# Fitting an antibody to a GIY-YIG domain

This site asks a binder to cover hydrophobic side chains on strands and helices while satisfying the charges beside them. The target is a GIY-YIG domain-containing protein from Bacteria candidate phyla, and the binder is an antibody Fv. All structures and binding outcomes here are predictions, with no measurements behind them.

Target: MYYVYILFSKKDGNLYIGYTNDLKRRLREHKSGQSIATRNRLPLLLIHYESYLKWSDAKRREKFLKGGKGRAEFKIQLQDILRELGYKHL

Starting design: VH: EVQLVQSGAEVKKPGSSVKVSCKASGGSFRNNFISWVRQAPGQGLEWMGGILVIVDLTNYAQKFQGRVTITADESTSTAYMELSSLRSEDTAVYYCARSVKKGYFWYVDSWGQGTLVTVSS VL: NFMLTQPHSVSESPGKTVTISCTRSSGSISVNPIYWYQQRPGSAPTTVIYRNFNLFSGVPDRFSGSIDSSSNSASLTISGLKTEDEADYYCQSSVHPFYKWVFGGGTKLTVL

Structure prediction before any mutation:
């Protein structure tokens, strides 16, 4: 099982999108500052995740969500949580 | 069909703690969000907090922060809510509720039968 | 922060239609989805409506949910009212998936 996930940074008001084969381990790494990409952006809040049987489908989904069309999708679909949290780019 | 079965009624003294269990049968416990909601006699529903089991992510209502601890055990498909420093106003029926994910959204698909906790001196 | 306000009680005769309101105190009712739960006396709650207007599995289609932006409220409507509909009804809004849940105060529906 492979996961695509979206984190919100309370520090900078922006998002992080990633994928992993172990969501629990990866979130612990983010929280503990072990991820270079996010250690200066703590605290982080998990706002969405998806699961895929194939890693290539998860990787394709992550790439899509990082692009303009994917951002448009989750801004609409997650507008409630993003507005609550004060996401900058609504 | 998913069922949530809670532990039995408890009588507690002020200042003590209570730990209520919520065992899930059927479905994937790992992918659930388990909420705890209480109802004092003659009162409405009050959210206490919940846990996203897959990652042990907990959120607590501000009113209960510091007194409530919510945990989950995947091996037994059981969630727990522990409330400490009990007072008489904590007398209530305590419910667990299971939320499941559909696409981007979550909704409650089942509730436990409730656990009466009576706090009396 | 916002509150959800419901009438304390409503009553109506069998076969008629009743509407239970759920008014949001601040911010738009349209921003966060509304959920409805039924609680019969002595029983646990059960889900009736999720995300404003979607019927939960097994709920009769005489139940419906709606949103009214002009009154900043959500509504649960029960047509063809039956005596078994006598229950407490709660609206709820949440900053899903794992954030603060807000319940309305509950409405006691009496079927006379």
């Amino acid at each position: 099982m492979y996961y695509v996930y979206i984190l919100f940074s309370k520090k900078d008001g922006n998002l992080y999108i990633g994928y992993t084969n172990d969501l629990k381990r990866r979130l612990r790494e983010h929280k503990s500052g072990q991820s270079i990409a996010t250690r200066n952006r703590l605290p982080l809040l998990l706002i969405h995740y998806e699961s895929y049987l194939k890693w290539s489908d998860a990787k394709r989904r992550e790439k899509f969500l990082k692009g303009g069309k994917g951002r448009a999708e989750f801004k609409i679909q997650l507008q409630d949580i993003l507005r609550e949290l004060g996401y900058k780019h609504l | 069909e998913v069922q949530l079965v809670q532990s039995g009624a408890e009588v507690k003294k002020p200042g003590s703690s209570v730990k209520v269990s919520c065992k899930a049968s059927g479905g994937s416990f790992r992918n659930n969000f388990i909420s705890w909601v209480r109802q004092a006699p003659g009162q409405g529903l009050e959210w206490m907090g919940g846990i996203l089991v897959i990652v042990d992510l907990t959120n607590y209502a501000q009113k209960f922060q510091g007194r409530v601890t919510i945990t989950a055990d995947e091996s037994t498909s059981t969630a727990y809510m522990e409330l400490s420093s009990l007072r008489s106003e904590d007398t209530a029926v305590y419910y667990c509720a299971r939320s499941v994910k559909k696409g981007y959204f979550w909704y409650v698909d089942s509730w436990g039968q409730g656990t009466l906790v009576t706090v009396s001196s | 922060n916002f509150m959800l306000t419901q009438p304390h009680s409503v009553s109506e005769s069998p076969g008629k239609t009743v509407t239970i309101s759920c008014t949001r105190s601040s911010g738009s009712i349209s921003v966060n989805p509304i959920y409805w739960y039924q609680q019969r006396p002595g029983s646990a709650p059960t889900t009736v409506i999720y995300r404003n207007f979607n019927l939960f599995s097994g709920v009769p289609d005489r139940f419906s949910g709606s949103i009214d932006s002009s009154s900043n409220s959500a509504s649960l409507t029960i047509s063809g009212l039956k005596t078994e509909d006598e229950a407490d009804y709660y609206c709820q809004s949440s900053v899903h998936p794992f954030y603060k849940w807000v319940f309305g105060g509950g409405t006691k529906l009496t079927v006379l």

Numbering is sequential along each chain. Binder residues are marked heavy or light; unmarked residues are the target's. Each trial modifies the parent sequence, the best design so far, and replacements carry forward only where stated.

## Trial 1

Q: What follows from heavy V to Y at position 55 and K to L at position 101?

A: The variant ranks far worse and cannot be placed reliably. Tyrosine may crowd valine's place against L23, K24 and L27, while leucine lacks lysine's amine for bonding to the Y49 backbone.

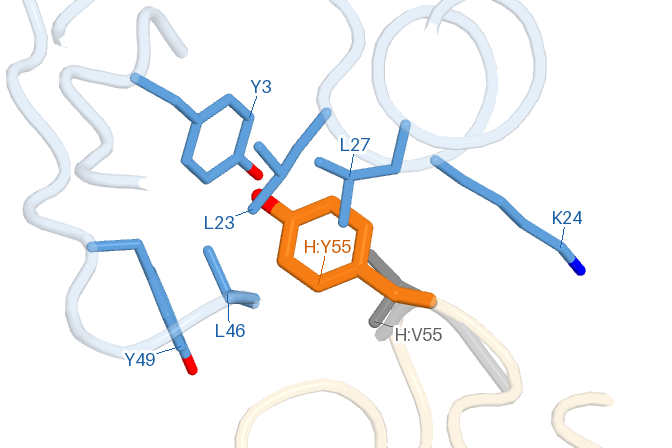
Heavy V (gray) to Y (orange) at position 55, with target L23, K24 and L27 (blue). Here and below, any dashes link polar atoms that lie close in one sampled model; a bond that most other predictions lack is treated as absent in the text.

## Trial 2

Q: What about heavy N to Y at position 31, I to T at position 54 and V to P at position 55?

A: Computed binding drops sharply, leaving the pose uncertain. Heavy N31 only grazes Y49, but threonine may weaken packing against Y3 and Y49, and proline may distort the loop.

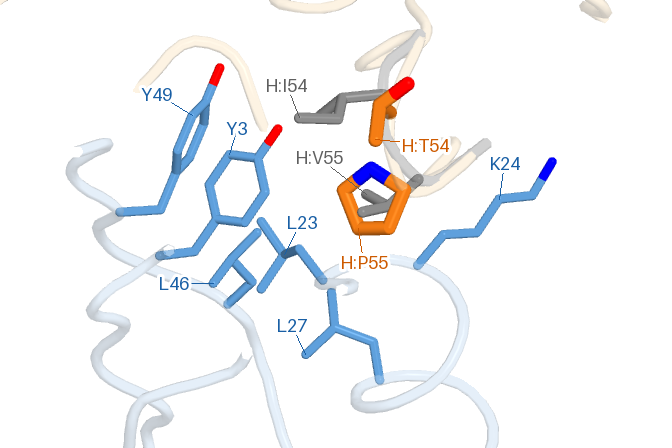
Heavy I to T at position 54 and V to P at position 55, with Y3, L23 and Y49.

## Trial 3

Q: How do heavy K to I at position 101 and light N to K at position 32 fare?

A: They rank far worse, without a dependable pose. Light N32 only brushes D80, so losing lysine's hydrogen bond to Y49 is a plausible cause.

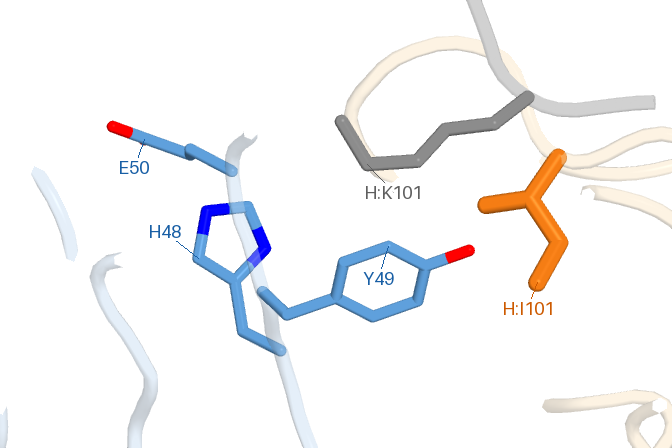
Heavy K to I at position 101, with H48, Y49 and E50.

## Trial 4

Q: What do heavy D to E at position 56 and light H to F at position 96 do?

A: They are predicted to improve binding and carry forward. Either acid pairs with K24. Where histidine grazed I81, phenylalanine covers I47, I81 and L85 and its backbone bonds to E84, perhaps outweighing lost light V95 contacts.

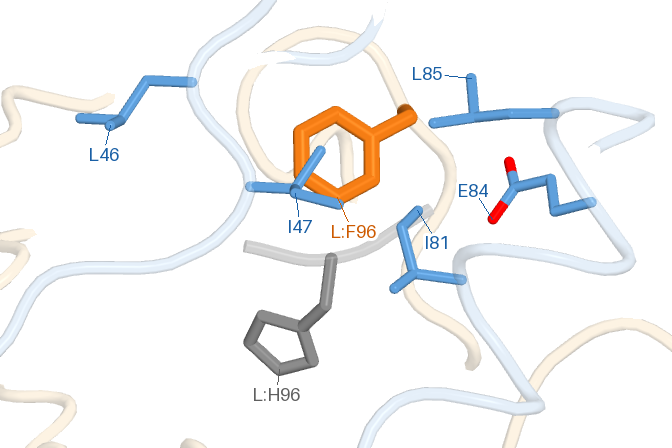
Light H to F at position 96, with I47, I81 and L85.

## Trial 5

Q: What about heavy L to V at position 52 and K to S at position 101?

A: Computed binding falls steeply. The pose shifts, and neither shorter side chain holds the target, losing a faint L46 contact and the Y49 backbone bond.

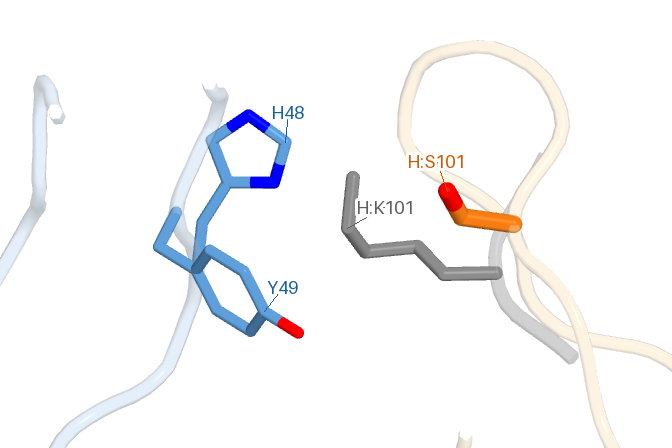
Heavy K to S at position 101, with H48 and Y49.

## Trial 6

Q: How do heavy L to W at position 52 and Y to I at position 104 fare?

A: They rank far worse, with placement uncertain. Heavy Y104 lies against H48, E73, F74, Q77 and L78 and hydrogen-bonds to R61 and E73. Isoleucine probably cannot substitute, and tryptophan may crowd L46.

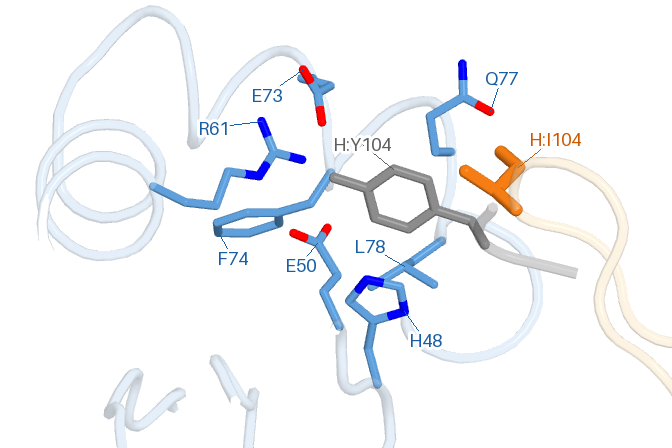
Heavy Y to I at position 104, with H48, R61 and E73.

## Trial 7

Q: What follows from heavy I to M at position 54, heavy Y to E at position 104 and light F to Y at position 96?

A: Predicted binding is greatly impaired, and no reliable pose emerges. All three positions contribute packing; a charge replacing the ring beside E73 seems especially costly.

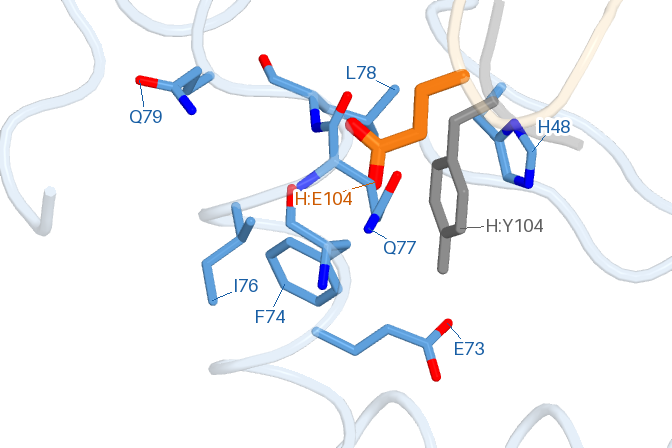
Heavy Y to E at position 104, with E73, F74 and L78.

## Trial 8

Q: What about heavy E to D at position 56, light S to L at position 94 and light F to H at position 96?

A: The ranking is essentially unchanged. The K24 salt bridge persists, and leucine makes no lasting contact. Histidine's hydrogen bond to the I47 backbone may offset its reduced packing.

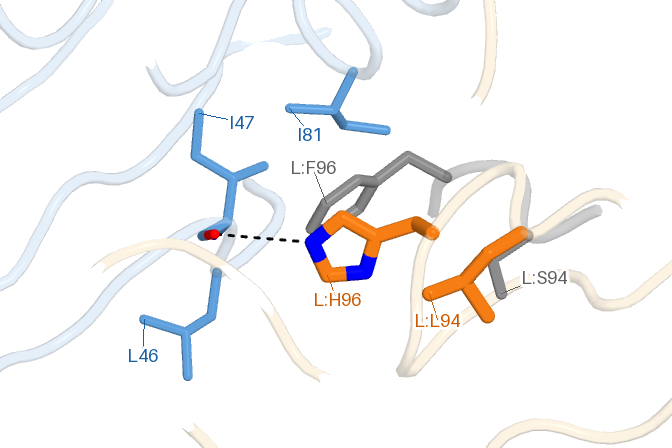
Light S to L at position 94 and F to H at position 96, with I47 and I81.

## Trial 9

Q: How do heavy I to E at position 54, Y to Q at position 104 and F to L at position 105 fare?

A: They rank far worse, with no trustworthy pose. Likely costs are a charge against Y3 and Y49 and the removal of both rings beside Q77.

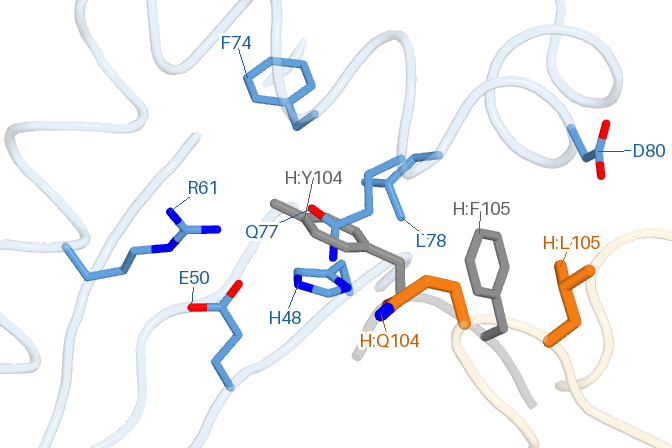
Heavy Y to Q at position 104 and F to L at position 105, with H48 and Q77.

## Trial 10

Q: What do heavy N to H at position 31 and light F to I at position 96 do?

A: Computed binding goes up, and both are kept. Histidine preserves a hydrogen bond to Y49. Isoleucine retains I47 and I81 but releases E84 and L85. Light Y99 newly engages L45 and the L46 backbone, possibly explaining the gain.

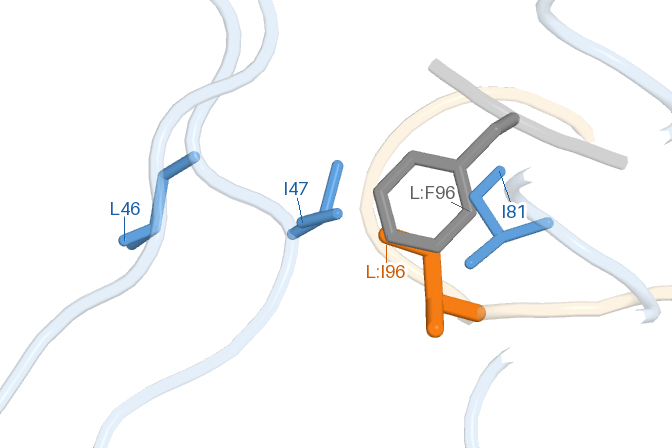
Light F to I at position 96, with L46, I47 and I81.

## Trial 11

Q: What about heavy Y to F at position 104 and light F to R at position 98?

A: The pair ranks far worse. Removing the hydroxyl forfeits the bonds to R61 and E73, while arginine abandons phenylalanine's hydrophobic contact with L46.

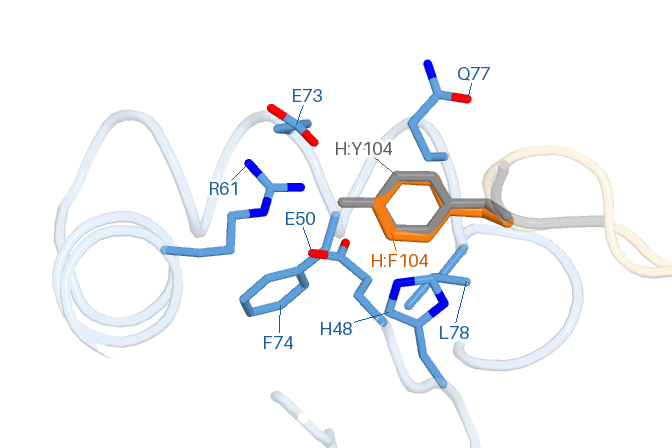
Heavy Y to F at position 104, with R61 and E73.

## Trial 12

Q: What follows from heavy H to V at position 31, heavy W to Y at position 106 and light I to W at position 96?

A: Computed binding goes down sharply. Both heavy replacements hydrogen-bond to Y49, but tryptophan's packing there disappears. Light W96 gains contacts while light V95 and Y99 lose theirs, suggesting that it displaces its neighbors.

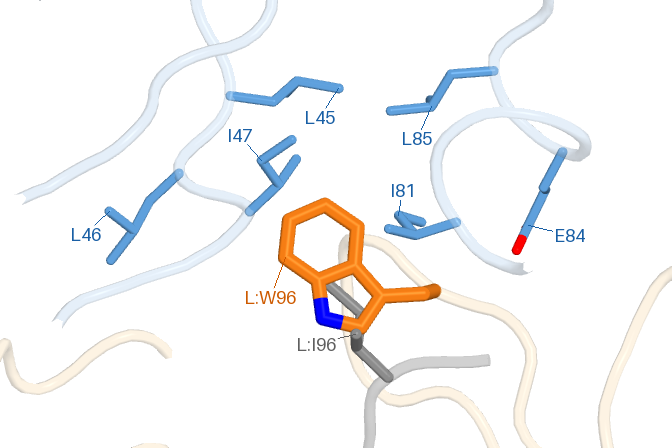
Light I to W at position 96, with L45, L46 and I81.

## Trial 13

Q: How do heavy G to V at position 103 and light S to Q at position 30 fare?

A: They rank worse. Both positions only skim the target before and after, so the cost may be indirect: heavy Y104 loses F74, and light V95 loses I81.

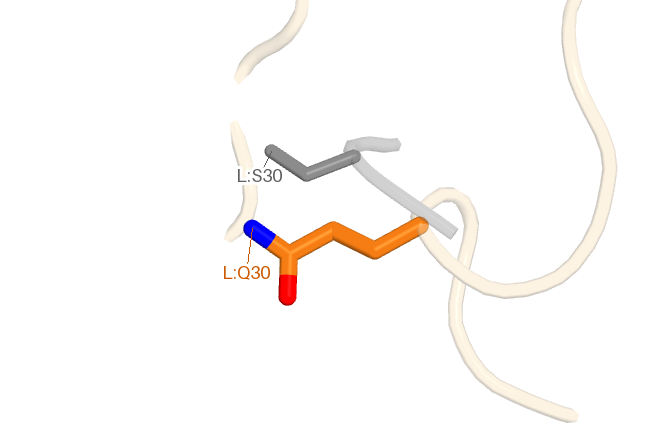
Light S to Q at position 30.

## Trial 14

Q: What do heavy Y to F at position 104 and light I to F at position 96 do?

A: They are predicted to impair binding. The bonds to R61 and E73 vanish again. Light F96 keeps I47 and I81, but light Y99 loses its L46 bond, so the hydroxyl may not explain everything.

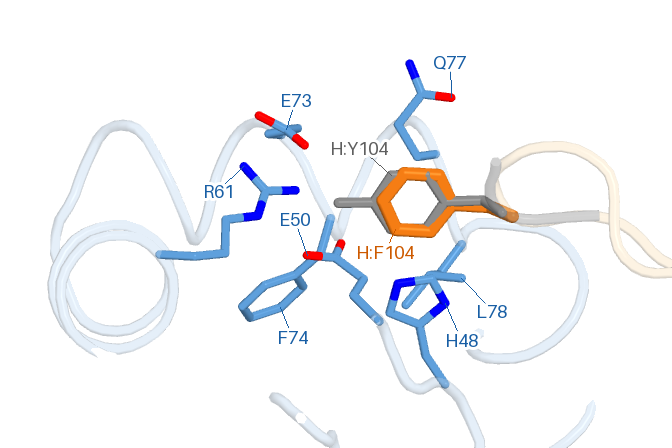
Heavy Y to F at position 104, with R61, E73 and F74.

## Trial 15

Q: What about heavy H to Y at position 31, L to Y at position 52 and V to S at position 55?

A: The variant ranks far worse, its pose unresolved. Two tyrosines may crowd Y49, and polar serine seems poorly suited to L23 and L27.

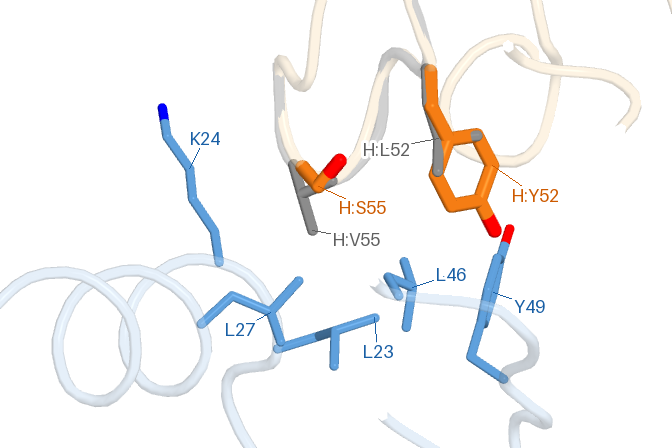
Heavy L to Y at position 52 and V to S at position 55, with L23, L27 and Y49.

## Trial 16

Q: How do light S to R at position 28, S to N at position 30 and P to N at position 33 fare?

A: They rank better and join the parent sequence. The arginine makes no stable contact, and both asparagines merely brush D80, where proline had packed. The loop may resettle favorably, since light R24 now pairs with E84 and light V31 meets R83.

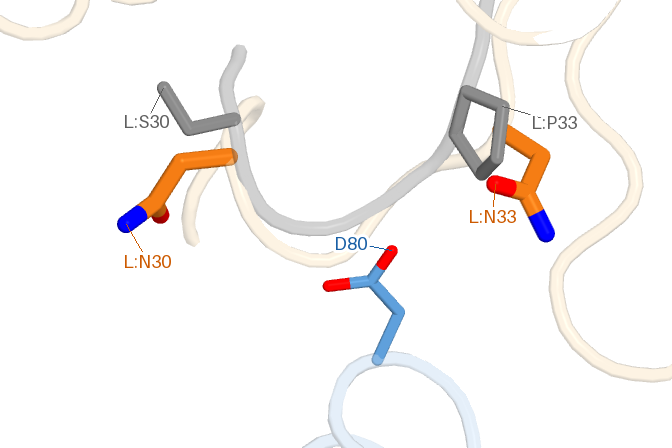
Light S to N at position 30 and P to N at position 33, with D80.

## Trial 17

Q: What follows from light V to I at position 95 and I to F at position 96?

A: Computed binding goes down. Light I95 adds I81, but light F96 gives up L85, and the salt bridge from light R24 to E84 breaks. The extra bulk may fit poorly.

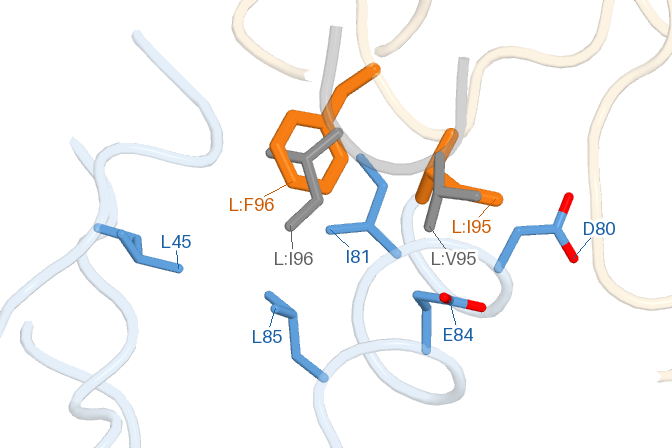
Light V to I at position 95 and I to F at position 96, with I81, E84 and L85.

## Trial 18

Q: What about heavy E to D at position 56 and light I to M at position 34?

A: The pair ranks better and is kept. The K24 salt bridge remains, and neither residue at light position 34 holds the target. The benefit may be indirect: light R28, N30 and V31 gain contacts with target R83, D80 and Q79, respectively.

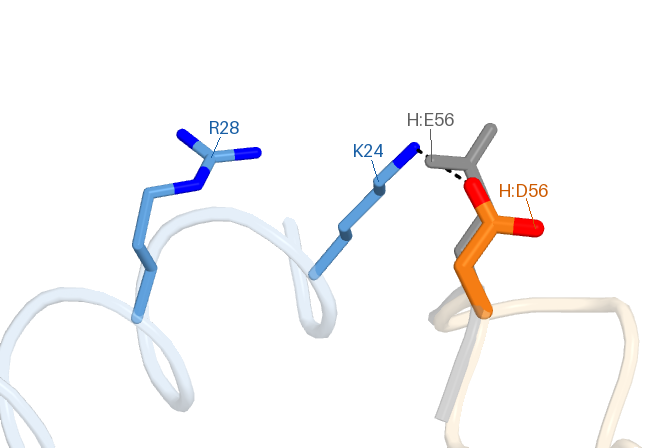
Heavy E to D at position 56, with target K24 and R28.

## What this target wants

Trial 18 gives the best design, which ranks far better than the start.

Final design: VH: EVQLVQSGAEVKKPGSSVKVSCKASGGSFRHNFISWVRQAPGQGLEWMGGILVIVDLTNYAQKFQGRVTITADESTSTAYMELSSLRSEDTAVYYCARSVKKGYFWYVDSWGQGTLVTVSS VL: NFMLTQPHSVSESPGKTVTISCTRSSGRINVNNMYWYQQRPGSAPTTVIYRNFNLFSGVPDRFSGSIDSSSNSASLTISGLKTEDEADYYCQSSVIPFYKWVFGGGTKLTVL

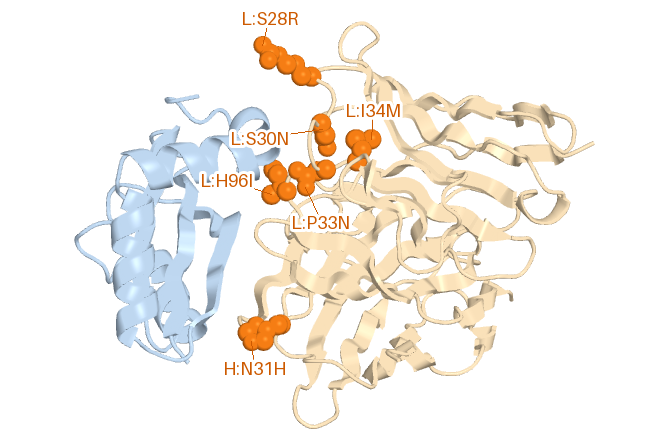
The final complex, with the target pale blue, the binder pale orange and changed side chains as orange spheres.

On the heavy chain, the predictions favor tyrosine at 104, whose ring packs while its hydroxyl reaches R61 and E73. Around target Y49, they favor heavy K101 and H31 for hydrogen bonds and heavy L52, I54 and W106 for packing. Compact, nonpolar heavy V55 suits L23 and L27, and either acid at heavy 56 pairs with K24.

On the light chain, they favor modest hydrophobic side chains at 95 and 96 near I81 and E84, and aromatics at 98 and 99 against L46 and L45. Light N30 and N33 offer polar partners for D80, and light R24 complements E84.

The predictions argue against replacing heavy K101 or Y104, putting polar residues into hydrophobic contacts, and adding bulk merely to gain contacts. Because every trial combines replacements, each preference remains an inference.